# Mutating a minibinder against a DUF2442 domain

A tryptophan in a surface loop, close to a run of acidic residues, was the most distinctive feature of the site on the target, a DUF2442 domain-containing protein from *Suipraeoptans intestinalis*. The binder was a helical minibinder of 91 residues. Nothing was measured experimentally: all structures and effects on binding were computational predictions.

Target sequence: MYMVFHHAAKELRLLGEGVLEVDFVNGERRRYDMKVLIPKIPCMKRLIEEEDFFQKGVLSPAGWGIRWDDEVDTDIEEIYVNGVAI

Starting binder: GEEEERELERILRPLYSADALQNLRYRISRDPERYRRLARALREAYEAGDEEAFRVVYAQIFHRDDYLPLYENPELFEALVGYIEAVAAAQ

Predicted starting complex, target first:
Amino acid sequence: MYMVFHHAAKELRLLGEGVLEVDFVNGERRRYDMKVLIPKIPCMKRLIEEEDFFQKGVLSPAGWGIRWDDEVDTDIEEIYVNGVAI
Amino acid sequence: GEEEERELERILRPLYSADALQNLRYRISRDPERYRRLARALREAYEAGDEEAFRVVYAQIFHRDDYLPLYENPELFEALVGYIEAVAAAQ
Repeated sequence: MYMVFHHAAKELRLLGEGVLEVDFVNGERRRYDMKVLIPKIPCMKRLIEEEDFFQKGVLSPAGWGIRWDDEVDTDIEEIYVNGVAI
Repeated sequence: GEEEERELERILRPLYSADALQNLRYRISRDPERYRRLARALREAYEAGDEEAFRVVYAQIFHRDDYLPLYENPELFEALVGYIEAVAAAQ
């Protein structure tokens, strides 16, 4: 199959201190704290330590991920599977 | 294994920093079957000459639109697919 489908985001809210919320196209919503990734992906600490960096996060065009720059990004599926339902 | 992964990372480093590859490695480790499917889809698009499909699958892996160096360079393309497959297989 040429395409691999998964949950798609339609809205992103950046609450600060690494905490974000995502509204999914399917109507579900999740809250997720990006700090949980720092032990596994040390460059994620830039989301907390660099002034104004966290607030630069954007959904990718199709809503399959969140991108801050070329190194700091995450799959939207991470938020869907491991976030807290709200 | 680890030796294969290191060699493939070395080939990919002109395009991806060590931090970017560590991030990708983690994502593969959390969902190896999804990334196997992405690697297969990327190869299928590549072999079909379907540049738009390639671009779309690439964006699911790196969440950005800088696919063209891979699409135009068979060695880099094969290194990325091989890396994803090797990391996924180690899980």

In the starting model, binder helix 2 ran along target L37, K40, I41 and the acidic stretch from E71 to E78. Helix 3 met the target's N-terminal loop, while helix 4 and the loop after it lay against target W64 and its neighbours. Each round mutated the parent sequence, meaning the best binder up to that point.

## 1. A41K

A41K in the binder weakened predicted binding to the target. The alanine, in helix 3, had only grazed target Y2 and V4. Lysine found no lasting partner, and binder E44 and A45 lost their contacts with target Y2. A long, charged side chain probably kept the helix from settling against this largely nonpolar loop.

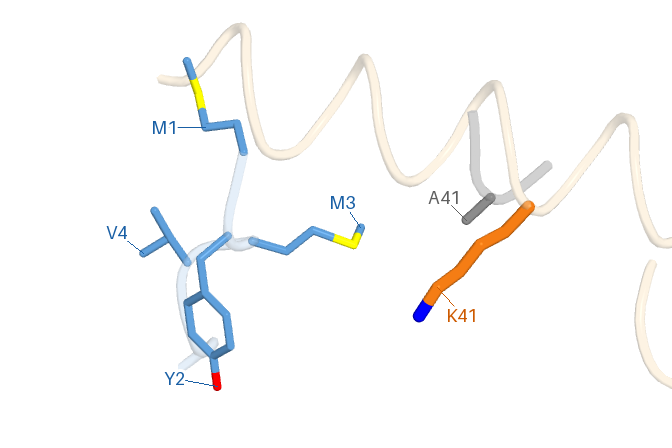
A41K beside target M1, Y2, M3 and V4, with the old side chain in gray, the new one in orange and target residues in blue. In every panel, a dashed line is a polar contact in that particular model; the text goes by what most predictions agree on, which may be fewer bonds.

## 2. A20S

Computationally, the binder carrying A20S bound comparably to the parent sequence. Both residues rested against target E71 from helix 2, and the added hydroxyl brought no new hydrogen bond. The mutation was not retained.

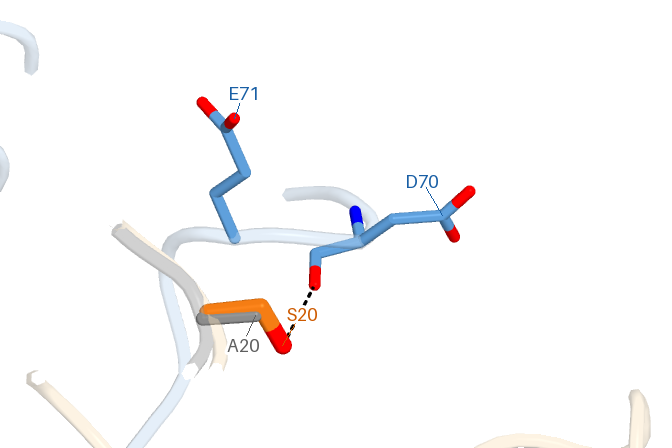
A20S with target D70 and E71.

## 3. Q22M/Q60H

Scoring placed Q22M/Q60H below the parent sequence in predicted binding. Position 22 in helix 2 stayed at the fringe of target K40 and P42. In helix 4, histidine kept the glutamine's contact with target W64 and added F5. However, binder R37 and L38 left target V4, and binder E44 left Y2. The loosening of helix 3 may have outweighed the local gain.

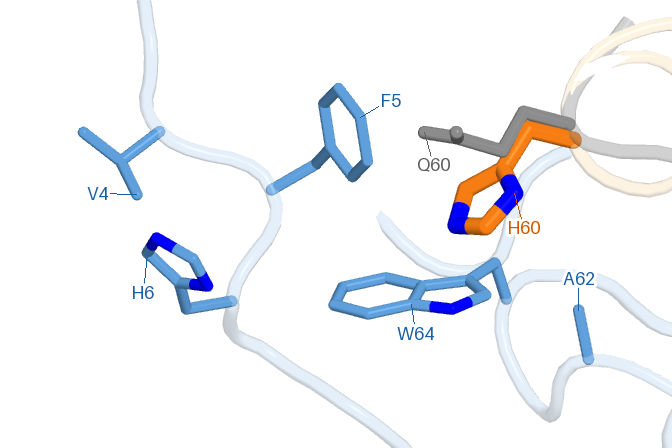
Q60H with target V4, F5, H6, A62 and W64.

## 4. V56I

This round examined V56I, which enhanced predicted binding. Like valine, isoleucine lay against target W64 from helix 4. Its extra methylene group plausibly filled the space beside the indole ring more completely. The only new contact was a like-charge approach of binder R64 to target R67, an unlikely source of benefit. V56I entered the parent sequence.

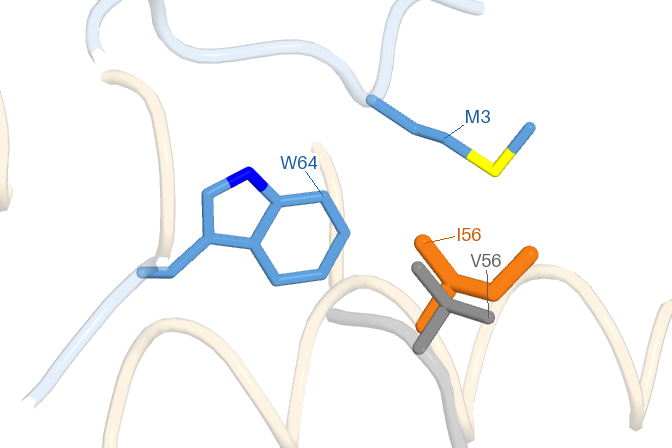
V56I with target M3 and W64.

## 5. Q22M/R30K/E44D

Q22M/R30K/E44D weakened binding in the prediction. Binder R30, in helix 2, had formed a salt bridge with target E78 and a hydrogen bond with N82, and lysine kept neither. Positions 22 and 44 were marginal both before and after. The loss of arginine's reach and branched hydrogen-bonding group was the likeliest cause, although it was not isolated.

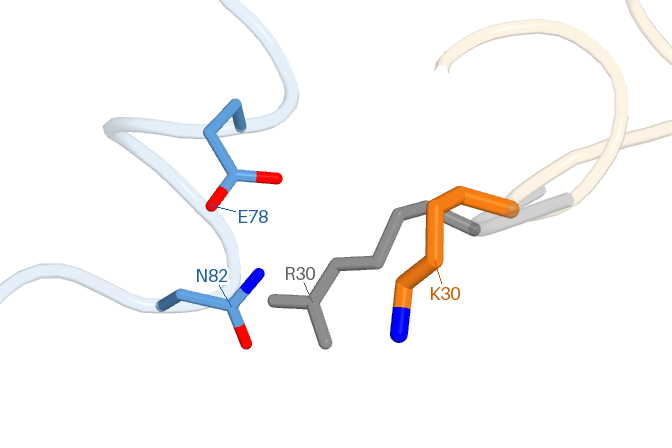
R30K with target E78 and N82.

## 6. R27D/R40K/H63F

Computationally, the R27D/R40K/H63F binder compared unfavorably with the parent sequence. In helix 2, aspartate gave up the salt bridges from R27 to target D73 and D75 and set a negative charge beside D73. In helix 3, R40K removed a faint contact with target Y2. At loop position 63, phenylalanine traded histidine's hydrogen bonds to target D73 and D75 for broader packing that included W64. The charge reversal seemed the most probable liability.

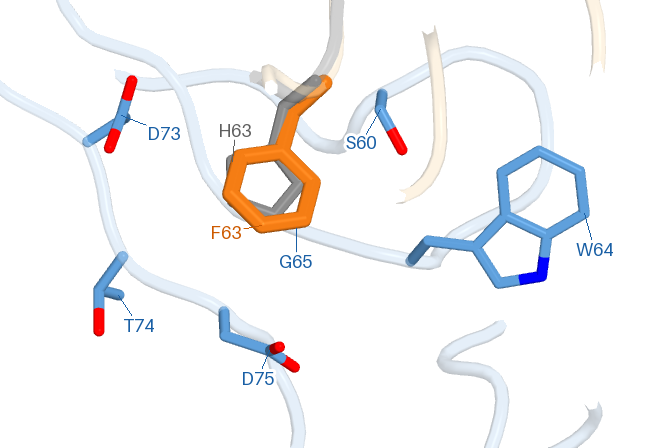
H63F with target S60, W64, G65, D73, T74 and D75.

## 7. A53L

Scoring put the predicted binding of A53L far below that of the parent sequence. The alanine in helix 4 had brushed target M1, whereas leucine made no persistent contact with the target. So small a change in contacts did not explain the large drop, though crowding by the larger side chain was possible.

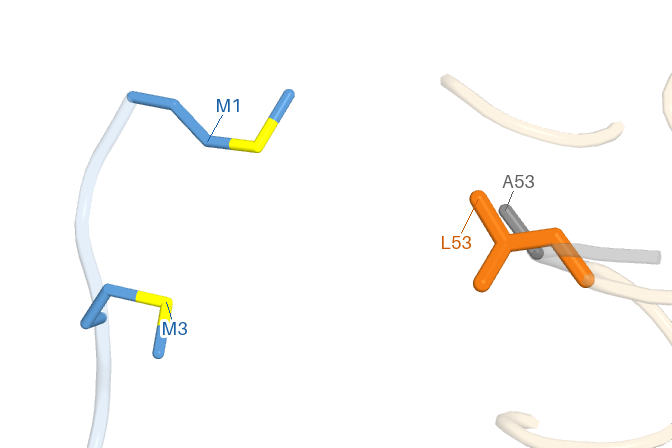
A53L with target M1 and M3.

## 8. G1S/A20S/H63F

Here G1S/A20S/H63F was examined, and modelled binding was enhanced. Position 1 lay away from the target, and position 20 still touched target E71. F63 again gave up histidine's hydrogen bonds and spread across target W64, G65, D73, T74 and D75. Binder Y26 gained a hydrogen bond to target E78, while R30 replaced R27 and R34 in the salt bridge to target D75.

Since A20S alone had been neutral, the phenyl ring was the most plausible contributor, which would place the penalty of round 6 with its companion mutations. All three mutations were carried forward.

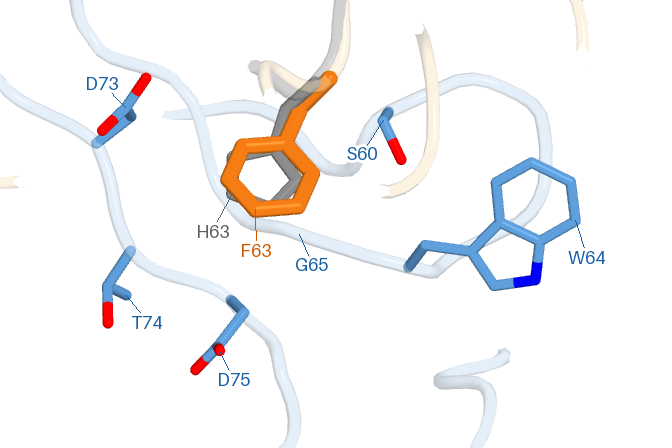
H63F with target S60, W64, G65, D73, T74 and D75.

## 9. R30P/E44Y/F63P

R30P/E44Y/F63P greatly weakened predicted binding, and the binder adopted a different pose. Position 30 lost its salt bridges to target D75 and E78, and position 63 lost all its packing. Position 44 moved from target Y2 to R13 and R29. The prolines removed two well-connected side chains, and the one in helix 2 may also have distorted the backbone.

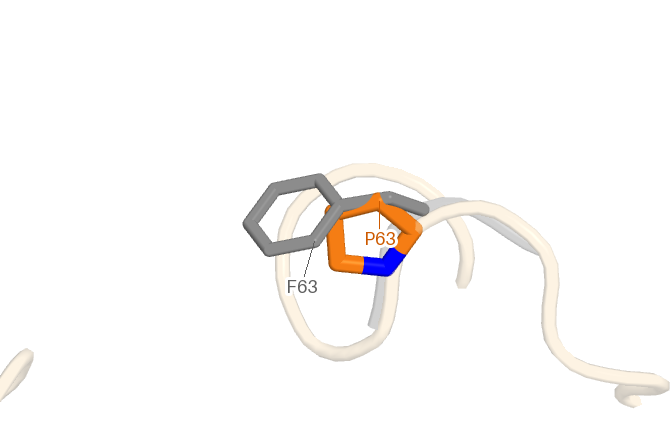
F63P, with the old binder laid onto the new pose and no target residue close enough to be drawn.

## 10. Y71R/L76K

In the calculations, the binder carrying Y71R/L76K bound about as well as the parent sequence. These positions, in binder helices 5 and 6, were off the interface before and after. Binder A41 lost a contact with target Y2 at no evident cost. The pair was not retained.

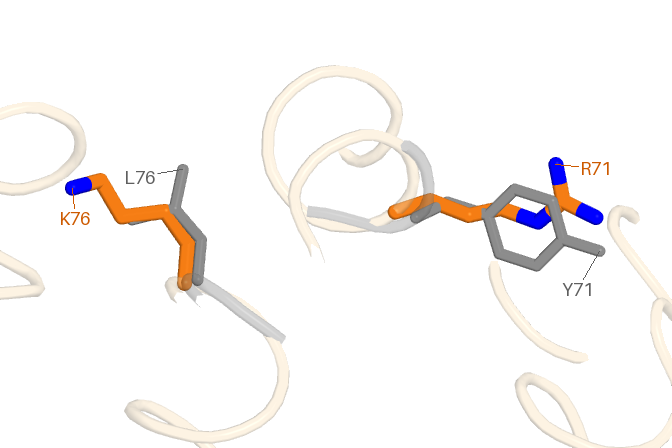
Y71R and L76K, with no target residue close enough to be drawn.

## 11. Y26R/I56Y

Y26R/I56Y ranked far below the parent sequence in predicted binding. Binder Y26 had lain across target L37, K40, I41 and E78, with a hydrogen bond to E78. Arginine retained only I41, presumably a poor substitute for a ring on this partly nonpolar patch. Tyrosine at 56 still touched target M3 and W64, but binder Q60 lost its hydrogen bond to the backbone of target V4, perhaps through crowding. Either mutation could have been costly.

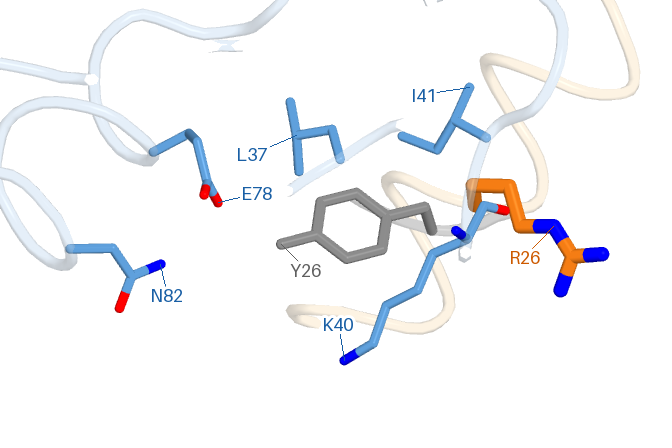
Y26R with target L37, K40, I41, E78 and N82.

## 12. R27K/F63N

This round tested R27K/F63N, which sharply diminished predicted binding. Lysine kept the salt bridge to target D73 and added one to D75, although binder R30 lost its own to D75. Asparagine formed hydrogen bonds with target S60, D73 and the G65 backbone, but no longer covered W64, T74 or D75. The new polar bonds apparently could not replace the ring's packing, though R27K may have shared the blame.

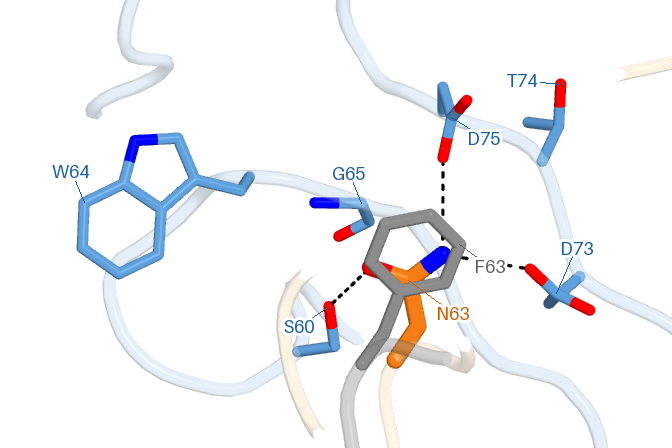
F63N with target S60, W64, G65, D73, T74 and D75.

## 13. D19N/Q60R/F63D

D19N/Q60R/F63D weakened computed binding by a large margin. Aspartate at 63 bonded to target S60 and the G65 backbone and still touched W64, but left D73, T74 and D75, possibly repelled by their net negative charge. Arginine at 60 reached target H6 but lost the bond to the V4 backbone. D19N, in helix 2, relieved a like-charge approach to target E71, yet binder positions 17, 19, 20 and 23 all lost contacts with that residue.

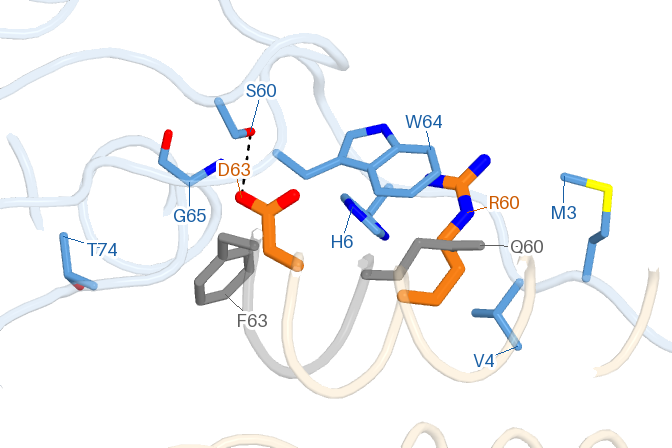
F63D and Q60R with target M3, V4, H6, S60, W64, G65 and T74.

## 14. E7A/Y71R

Computationally, the E7A/Y71R binder compared favorably with the parent sequence. Neither position 7 in helix 1 nor position 71 in helix 5 engaged the target, and binder Q60 lost its bond to the target V4 backbone, so the contacts did not explain the gain. Both mutations made the binder less negative, which might suit an acidic target, although Y71R had brought no benefit alongside L76K. Both joined the parent sequence.

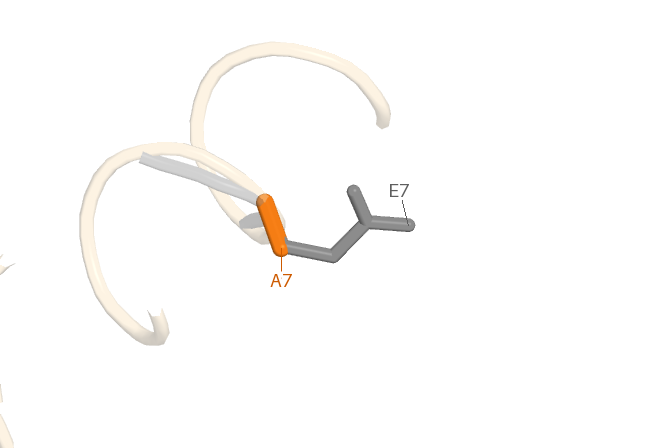
E7A, with no target residue close enough to be drawn.

## 15. D19H/E44Q/D50G

Scoring placed D19H/E44Q/D50G beneath the parent sequence in expected binding. Histidine kept the contacts with target C43 and E71 without the like-charge pairing, and glutamine still touched target Y2. Glycine, in the loop before helix 4, lost a faint contact with Y2, and binder A41 also left that residue. No clear cause emerged, but making the binder less negative was evidently not sufficient.

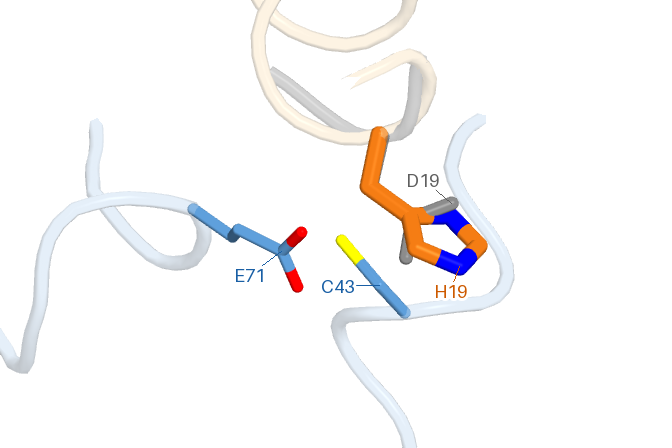
D19H with target C43 and E71.

## 16. N23T

Here N23T was examined, and predicted binding was greatly diminished. From helix 2, the asparagine had touched target I41 and hydrogen-bonded to the backbone of E71 and to both the backbone and side chain of D73. Threonine kept the E71 bond but merely rested against D73. Farther away, binder R34, A41 and A59 lost contacts with target F5, Y2 and W64, respectively. The shorter, branched side chain probably could not reproduce the amide's ability to donate and accept bonds at separate atoms.

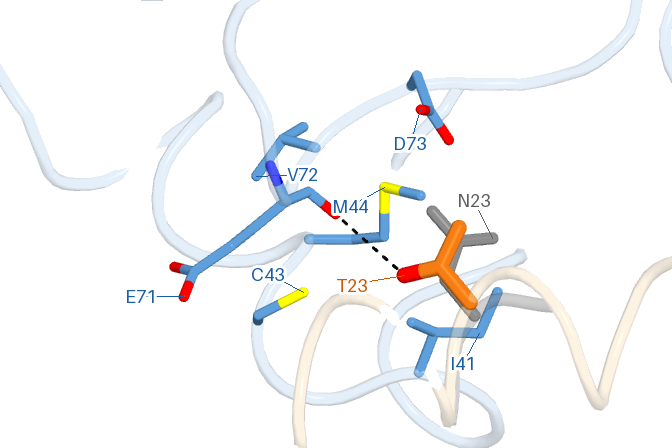
N23T with target I41, C43, M44, E71, V72 and D73.

## 17. Y26N/E44M

Y26N/E44M severely weakened predicted binding. The complex could not be modelled reliably, so no new contacts could be assigned. Binder E44 had touched only target Y2, whereas Y26 had spanned target L37, K40, I41 and E78. Together with round 11, this suggested that the loss of the tyrosine mattered more.

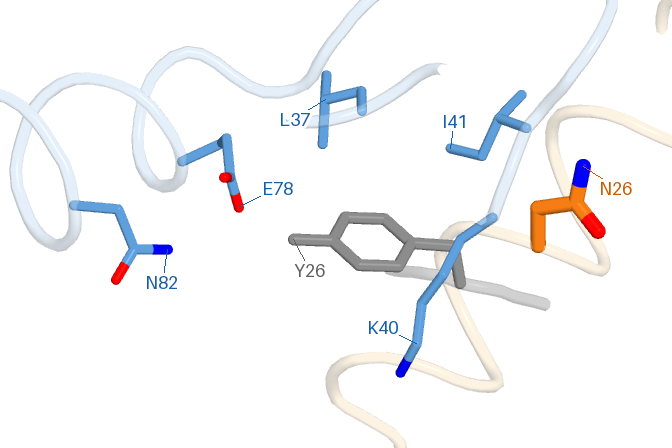
Y26N with target L37, K40, I41, E78 and N82.

## 18. A41E/F63L

Computationally, the binder carrying A41E/F63L bound less well than the parent sequence. Leucine touched the same target residues as phenylalanine. Glutamate lost the alanine's contact with target Y2 and only skimmed M3 and V4, while binder R64 lost a salt bridge to target D73. As in round 1, a long, charged residue seemed ill suited to position 41, although leucine may also have packed less fully than the ring.

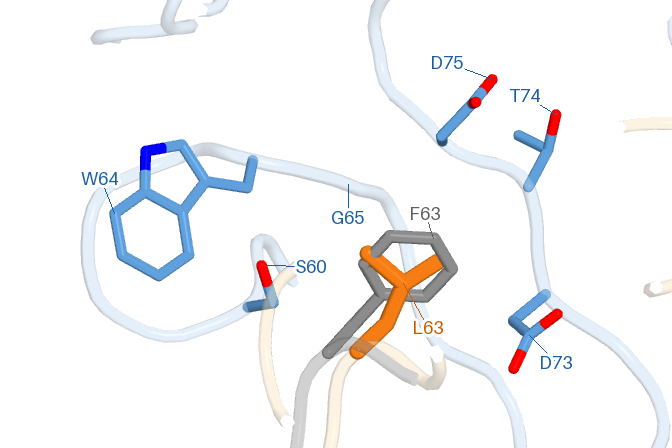
F63L with target S60, W64, G65, D73, T74 and D75.

## 19. E44Q

Scoring placed E44Q level with the parent sequence in predicted binding. Glutamate had rested against target Y2, while glutamine only brushed M1 and Y2. The charge here appeared dispensable, which pointed toward D19H or D50G, or the combination, as the cause of the decline in round 15. E44Q was not retained.

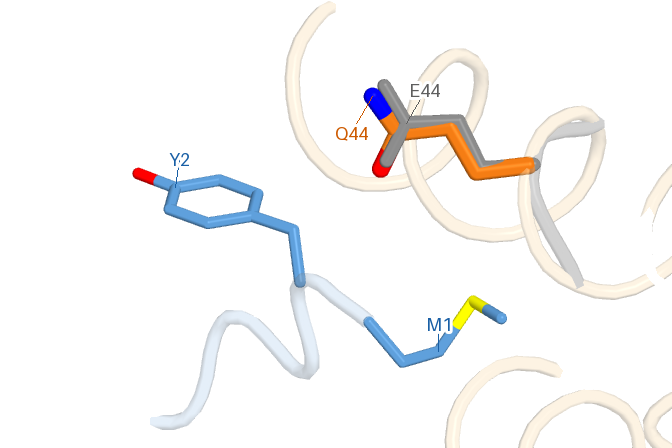
E44Q with target M1 and Y2.

## The final design and the target's preferences

The best design was that of round 14, carrying G1S/E7A/A20S/V56I/H63F/Y71R. Its predicted binding was far better than that of the starting binder, and its interface was modelled with confidence.

Final binder: SEEEERALERILRPLYSADSLQNLRYRISRDPERYRRLARALREAYEAGDEEAFRIVYAQIFFRDDYLPLRENPELFEALVGYIEAVAAAQ

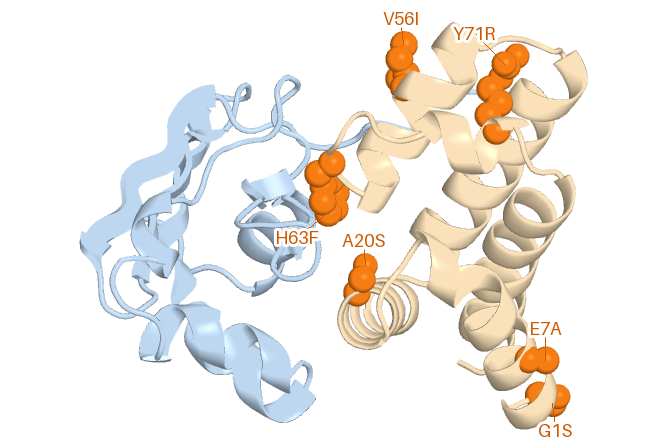
The whole final complex, with the target in pale blue, the binder in pale orange and side chains that differ from the start as orange spheres.

Around target W64, the predictions favored nonpolar packing from binder I56 and F63. Isoleucine improved on valine in isolation, while the case for phenylalanine rested on combined mutations. Along helix 2, they favored an asparagine at 23 to bond with target E71 and D73, a tyrosine at 26 to cover L37, K40 and I41 and reach E78, and arginines at 27 and 30 to pair with D73, D75 and E78. Of these four, only position 23 was tested alone. Near the target's N-terminal loop, small alanines were preferred at binder positions 41 and 53, whereas A20S and E44Q were tolerated.

The predictions disfavored threonine at 23, leucine at 53 and long, charged residues at 41. With less certainty, they also argued against removing the ring at 26, placing asparagine, aspartate or proline at 63, and replacing the arginines that faced the target's acidic stretch.